Engineer: The surface this nanobody covers is a largely hydrophobic patch of loops, with the neighboring strands and the start of a helix, on a DUF7053 domain-containing protein from Tulosesus angulatus.

Target: MAILTSSRNFTYESHIKAPVQEVIAFLQDAPSLASQSPVFISIHIHPDTSTTEPYWHVITERVPIVGSIETSTRIRVRFLPTAEGVSCTVRASLGVRMQTDYVVEEKSEGESLLKESTTMKASVFLINFTYPIMRDAHKTIIDSIAARAVQSGGLKL

Starting nanobody: QVQLQESGGGLVQAGGSLRVSCAASGRIFKNIILAWFRQAPGKEREFLAAMFWSGLTTYGDSVRGRFTISRDYAKNSVDLQLDGLRPEDTAVYYCAAVDVRSLRSDDDDLVYWGQGTQVTVSS

In silico complex, binder last:
Amino acid sequence: MAILTSSRNFTYESHIKAPVQEVIAFLQDAPSLASQSPVFISIHIHPDTSTTEPYWHVITERVPIVGSIETSTRIRVRFLPTAEGVSCTVRASLGVRMQTDYVVEEKSEGESLLKESTTMKASVFLINFTYPIMRDAHKTIIDSIAARAVQSGGLKL
Amino acid sequence: QVQLQESGGGLVQAGGSLRVSCAASGRIFKNIILAWFRQAPGKEREFLAAMFWSGLTTYGDSVRGRFTISRDYAKNSVDLQLDGLRPEDTAVYYCAAVDVRSLRSDDDDLVYWGQGTQVTVSS
Repeated sequence: MAILTSSRNFTYESHIKAPVQEVIAFLQDAPSLASQSPVFISIHIHPDTSTTEPYWHVITERVPIVGSIETSTRIRVRFLPTAEGVSCTVRASLGVRMQTDYVVEEKSEGESLLKESTTMKASVFLINFTYPIMRDAHKTIIDSIAARAVQSGGLKL
Repeated sequence: QVQLQESGGGLVQAGGSLRVSCAASGRIFKNIILAWFRQAPGKEREFLAAMFWSGLTTYGDSVRGRFTISRDYAKNSVDLQLDGLRPEDTAVYYCAAVDVRSLRSDDDDLVYWGQGTQVTVSS
């Protein structure tokens, strides 16, 4: 057992007023999903993997440090489409890793249940700093999708 | 190679305070993390507090609010102030040094440990 590594997990779910296939398609469009994050700056396909599927992407994110001091970081994310949504593998700076699974269930015609399950692995030095930031960002992603679903155009790409 | 020497342990009554110090010498990594852990008998080593080279400090859950990590530039040491001590804080307190770049590795051999200092809290 590595004494320097800690793991945290969270789940979240929300009702989405959109058909299940529309929600799945939105989740499987990496720029659409990534841009829902409150810390999102930019995304591009990782140049070393651009010819393989699924592609790894490089995402640039804001990292708050102390007070108003912040920096940016680049993370690598692999978006693996699944029958029910998308599975995201995250490799971030300083050994931070996340595995996020989004699963969409049909509740009724035009209404879906979006579920997230995330496991974060990070050093004991970082976990209490990074975990609440990422947990809150992930909850914001799902809330943003729910809000977008009821706006003009909805989740249609 | 970084070398670490802890000092300042001893016996203290419950509710008391103690300050442990970690002097770092030898080859100091540019992006170093200096940290405090403890190990009570029969328990696994537990993270307490860390100071990054930038000055960022982080704390373990069990000691938040009671222990304070600080740097003494005159002594080139990283100190842990232990306040509100309880008998369950009895342990060997260890200093550790980690190059932050090695956090991408799962290899614990990239952690440099001191020999430890005993803290004993009597009721």

Where does the binder sit?

Analyst: All structures and binding effects here are computed estimates, with no experimental test behind them. Binder side chains from all three CDRs and the framework gather around target F125. CDR3 also reaches target L94 and the N-terminal stretch around L4. Numbering is sequential along each chain and follows no antibody scheme.

Engineer: Take T58L. Binder T58, in CDR2, lies against target F125 and hydrogen-bonds to its backbone. What does leucine do?

Analyst: The variant scores far below the starting design, and the mutation is dropped. No reliable placement emerges, so the new contacts are unknown. Leucine is larger than threonine and has no hydroxyl, so crowding or lost polarity could be responsible.

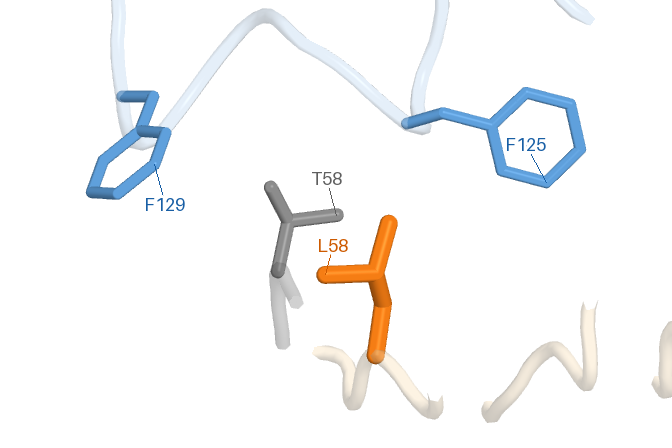
Binder T58L near target F125 and F129, with the old side chain gray, the new one orange and target residues blue. Dashes in these pictures mark polar contacts in a single prediction; some don't hold up in repeat predictions, and the text doesn't count them.

Engineer: How about V111W? This CDR3 valine rests against target L4.

Analyst: It is predicted to destabilize the complex severely, so valine stays. The binding arrangement becomes uncertain. A plausible reading is that the space beside target L4 cannot take a bulky indole ring.

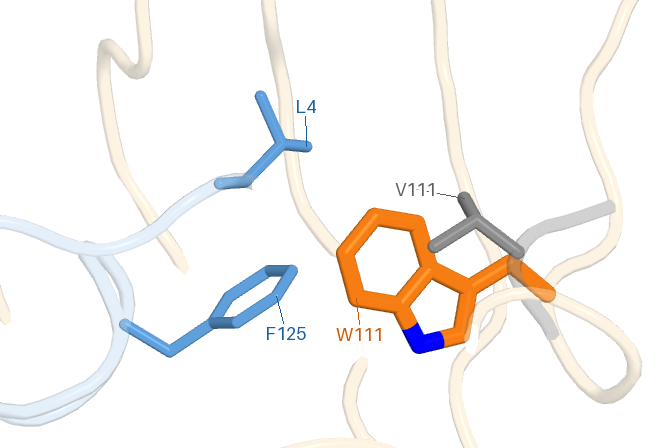
Binder V111W with target L4 and F125.

Engineer: Binder F52, in CDR2, contacts target F125 and L126. What happens with F52W?

Analyst: Predicted binding is sharply reduced, and the starting design stands. There is no trustworthy geometry to inspect. Tryptophan is still aromatic, so the site may depend on the particular size and shape of phenylalanine.

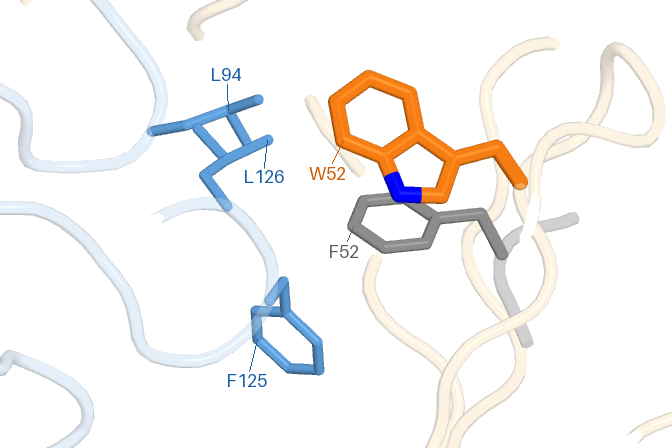
Binder F52W with target L94, F125 and L126.

Engineer: R104N/D108E changes two CDR3 residues. Binder R104 only grazes target L94 and G95, while D108 leans on target A2.

Analyst: This variant scores above the start and becomes the best design so far. Binder N104 hydrogen-bonds to the backbone of target G95, E108 meets target M1, and binder L56 gains contact with target F129. A short amide is well suited to pairing with exposed backbone, which may help, but this comparison cannot separate the two mutations.

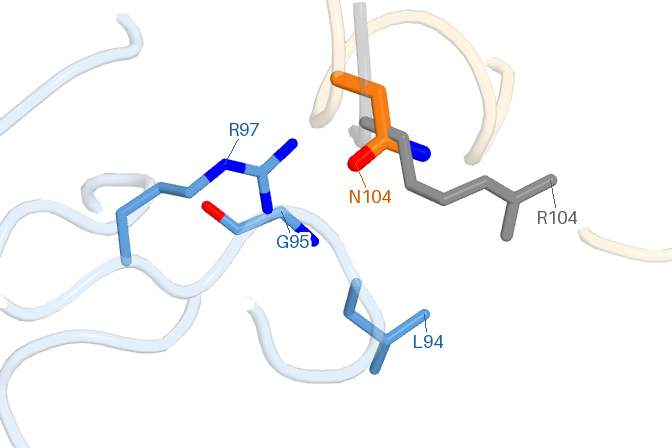
Binder R104N with target L94, G95 and R97.

Engineer: On that background, consider I33F/A50D. Binder I33 in CDR1 and A50 in CDR2 both touch target F125.

Analyst: The pair is expected to reduce affinity greatly and is set aside. The model cannot place this binder with confidence. Phenylalanine could crowd the target's ring, and aspartate would put a charge in oily surroundings, where shedding water is costly. Either or both could be at fault.

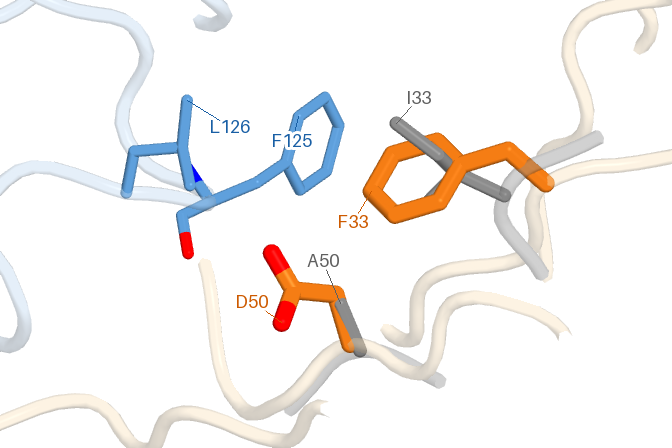
Binder I33F/A50D, overlaid on the earlier design's pose, with target F125 and L126.

Engineer: What about D107P/E108D? In CDR3, D107 has no lasting contact with the target, and E108 lies against target M1.

Analyst: Predicted binding is essentially unchanged, so neither is adopted. Binder P107 now contacts target M1, while D108 only brushes it. One contact may simply replace another, and a chain terminus is often too mobile to offer much grip.

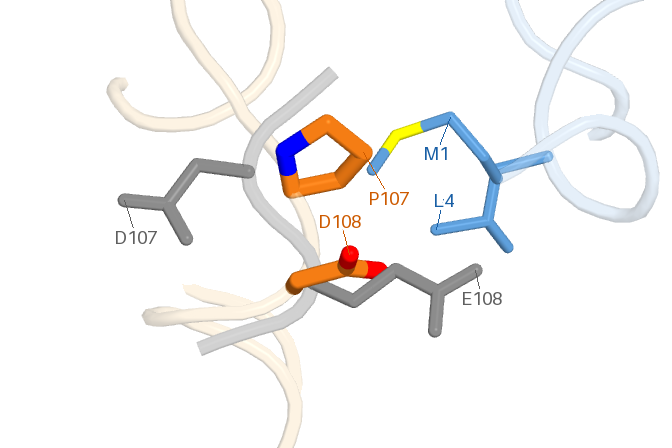
Binder D107P/E108D with target M1 and L4.

Engineer: Suppose T58L is made in the design carrying R104N/D108E. Binder T58 still touches target F125 and hydrogen-bonds to its backbone.

Analyst: It scores far below the best design so far and is again discarded. As before, no dependable pose is found. The CDR3 mutations do not rescue leucine, which suggests a local problem around position 58.

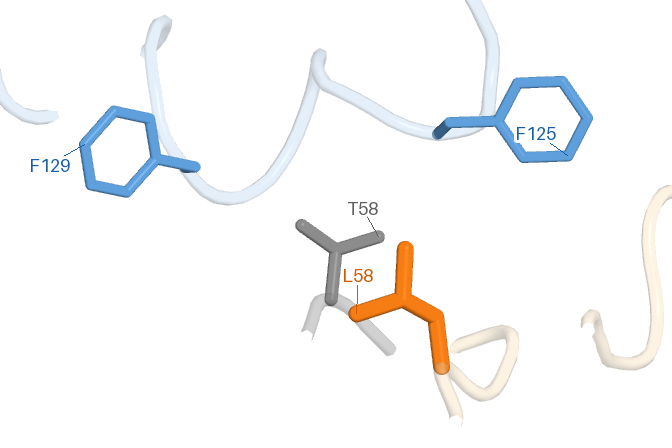
Binder T58L with target F125 and F129.

Engineer: V100I adds a carbon to a CDR3 side chain that makes only faint contact with target L94. How does it fare?

Analyst: It is expected to enhance affinity, and it joins the best design so far. Binder I100 lightly touches both target L94 and L126, so it may fill a little more of the hydrophobic surface, though such weak contacts hardly explain the gain. Meanwhile binder T58 loses its hydrogen bond to the target F125 backbone, so that particular bond appears dispensable.

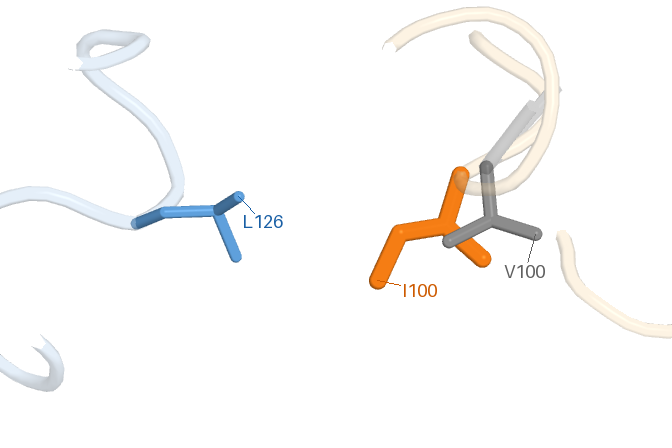
Binder V100I near target L126, with the old binder overlaid on the new pose.

Engineer: Binder T58 now sits against target F125 and F129. What does T58Y give?

Analyst: Tyrosine is predicted to be very harmful, and threonine is kept. The complex has no well-defined arrangement. Tyrosine offers a hydroxyl, but at the far end of a large ring. Together with leucine, this suggests limited room beside the two target phenylalanines.

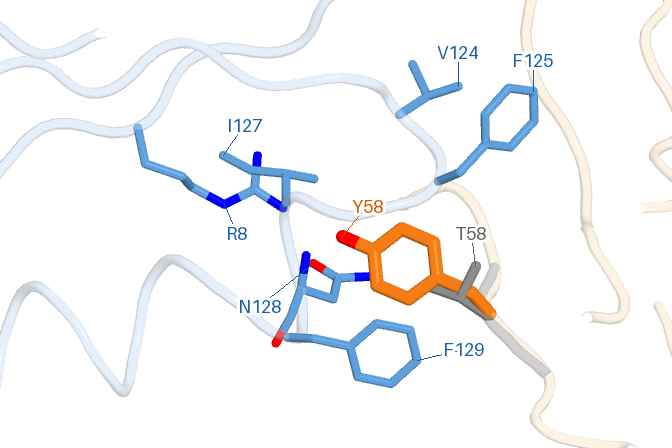
Binder T58Y, overlaid on the earlier design's pose, with target R8, V124, F125, I127, N128 and F129.

Engineer: And F52D? At this point binder F52 contacts target F125, L126 and F129.

Analyst: Predicted binding is drastically reduced, so the mutation is not retained. Its contacts cannot be read reliably. Aspartate removes the ring and brings a charge to a hydrophobic cluster. With the tryptophan result, I infer that this site needs a nonpolar side chain that fits closely.

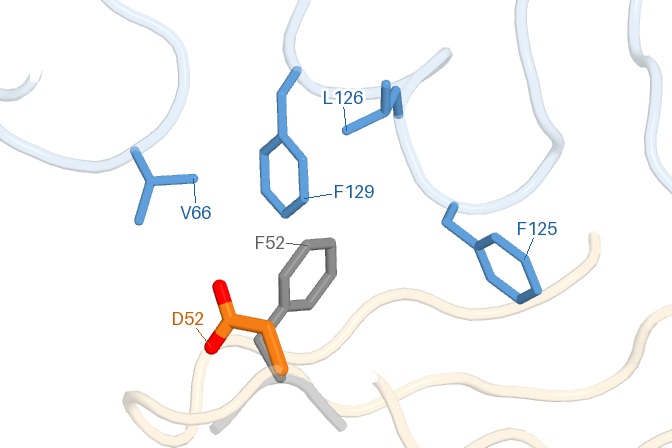
Binder F52D, overlaid on the earlier design's pose, with target V66, F125, L126 and F129.

Engineer: F52L/L103F exchanges two hydrophobic residues. Binder F52 has those same partners, and L103 in CDR3 nestles against target L94, S123, F125 and L126.

Analyst: The variant scores below the best design so far, which stays as it is. Binder L52 is left skimming target F125, and F103 keeps only target L94. Both positions lose packing, so shape seems to matter beyond hydrophobicity, though the blame cannot be divided between them.

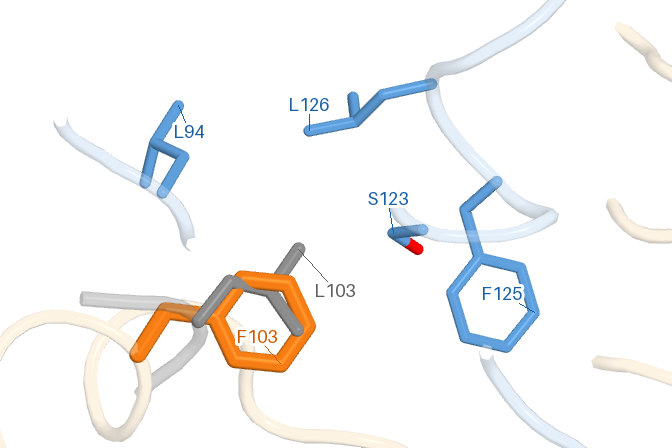
Binder L103F with target L94, S123, F125 and L126.

Engineer: Binder D109, in CDR3, is just within reach of target M1. What is the prediction for D109P?

Analyst: It is predicted to stabilize the complex and is carried forward. Binder P109 settles against target L4, and binder F52 picks up target V66. Proline's nonpolar ring probably suits a leucine neighbor better than a carboxylate does. It also restricts the backbone, which might hold CDR3 in a useful shape.

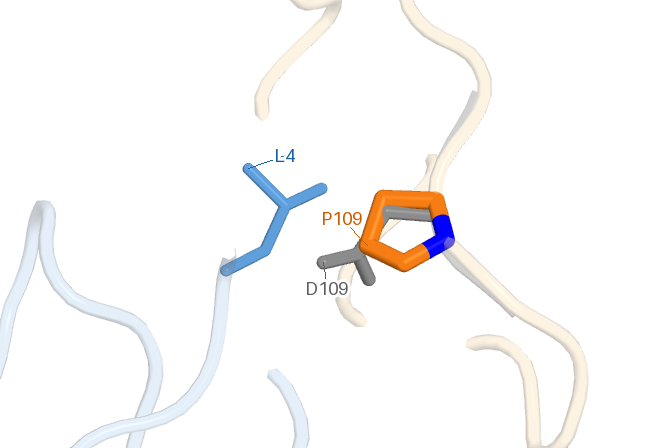
Binder D109P with target L4.

Engineer: In this design, binder T58 touches target F125 and F129 and hydrogen-bonds to target N128. How does T58I compare?

Analyst: It scores far below the best design so far, so T58 remains. Binder I58 contacts only target F125, and the neighboring binder Y59 loses its backbone hydrogen bond to target N128. Isoleucine branches as threonine does, but is larger and lacks the hydroxyl. Leucine, tyrosine and isoleucine all add bulk, so the likeliest reading is a tight site that suits a small polar residue.

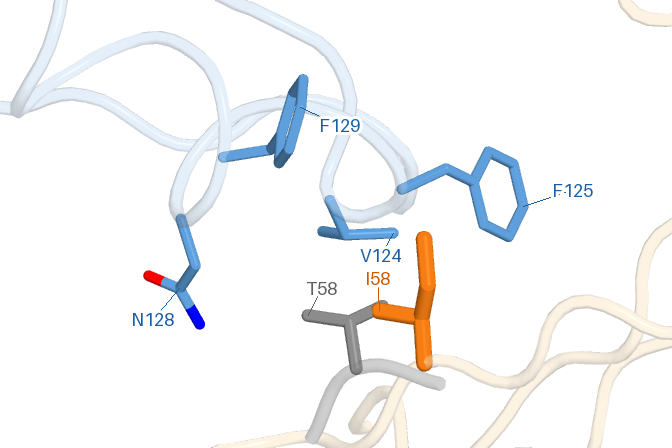
Binder T58I with target V124, F125, N128 and F129.

Engineer: What about E108D alone, restoring the original residue? Binder E108 now has no persistent partner on the target.

Analyst: The reversal is predicted to be harmless, with no clear benefit, and E108 stays. Binder D108 touches target M1 and hydrogen-bonds to its backbone, yet this makes no evident difference. Either acid seems acceptable here. That hints that R104N drove the earlier gain, although the background has since changed.

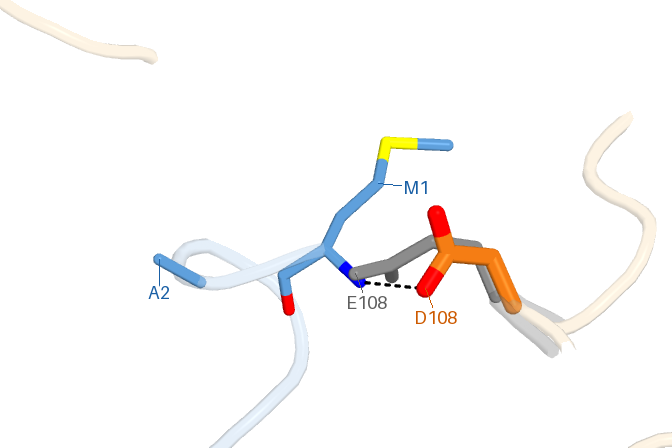
Binder E108D with target M1 and A2.

Engineer: Consider Y59F/L103I. Binder Y59, in CDR2, hydrogen-bonds through its backbone to target N128. Binder L103 contacts target L94, S123 and L126, and forms a backbone-to-backbone hydrogen bond with target G95.

Analyst: This pair is expected to reduce affinity and is left out. Binder F59 keeps the backbone bond, which needs no side-chain hydroxyl, but I103 retains only target S123. Binder N104 loses its packing and hydrogen bond with target L94, and binder D106 loses a salt bridge to target R97. The losses cluster in CDR3, so isoleucine's branching close to the backbone may disturb that loop, though neither mutation is examined alone.

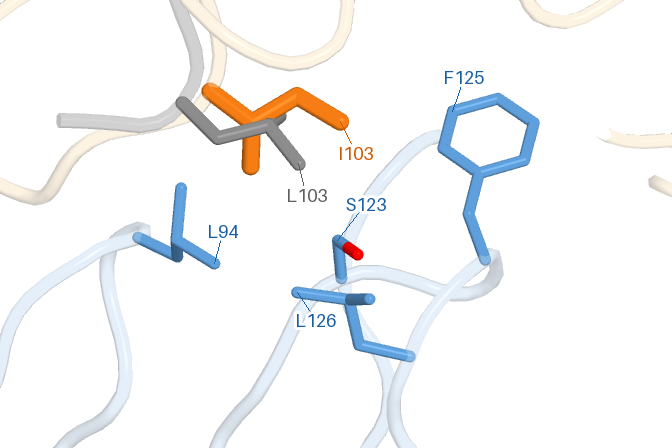
Binder L103I with target L94, S123, F125 and L126.

Engineer: Binder R101, also in CDR3, makes no consistent contact with the target. What does R101L do?

Analyst: It scores about level with the best design so far and is not taken up. Leucine finds no steady partner either. A hydrophobic side chain presumably adds little unless it reaches the target.

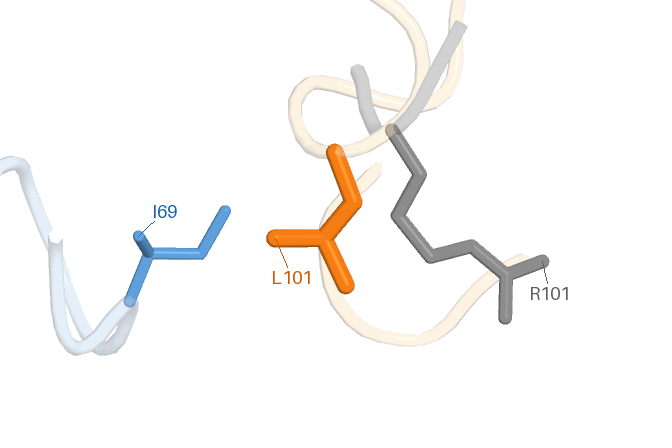
Binder R101L with target I69.

Engineer: Which design comes out best overall?

Analyst: The one carrying V100I/R104N/D108E/D109P. It scores far above the start, although its predicted interface is only moderately confident.

Final nanobody: QVQLQESGGGLVQAGGSLRVSCAASGRIFKNIILAWFRQAPGKEREFLAAMFWSGLTTYGDSVRGRFTISRDYAKNSVDLQLDGLRPEDTAVYYCAAVDIRSLNSDDEPLVYWGQGTQVTVSS

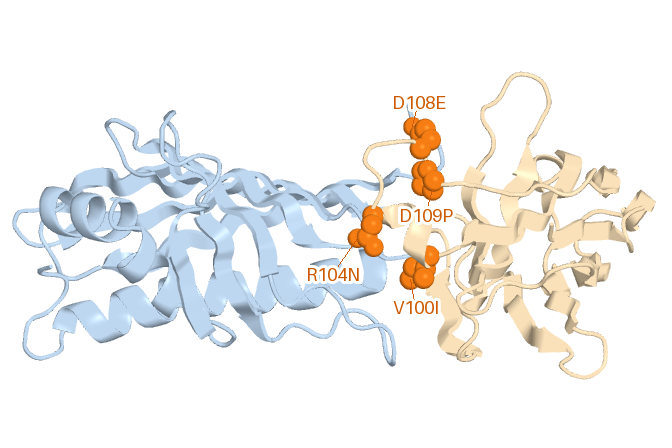
The whole final complex, with the target pale blue, the binder pale orange and side chains that differ from the start as orange spheres.

Engineer: So what does this target want from a binder?

Analyst: The predictions favor a snug, mostly nonpolar pocket around target F125, lined by binder I33, A35, F37, F47, A50, F52 and V98. They favor phenylalanine at binder position 52, which also reaches target V66, L126 and F129, and the small, polar threonine at 58, which hydrogen-bonds to target N128 alongside the Y59 backbone.

Around target L94, the favored design uses aliphatic I100 and L103, with the short amide of N104 bonding to the L94 backbone. Binder P109 covers target L4, and framework W113 meets target I3. Acidic residues suit the rim, where modeled salt bridges join binder D61 to target R8 and binder D106 to target R91 and R97.

The predictions argue against extra bulk at binder 52, 58 and 111, and against charge in the pocket. Variants that replace L103 also score lower, though always with a second mutation present. The changes tried at 101, 107 and 108 offer little, and added contact with target M1 brings no predicted gain by itself.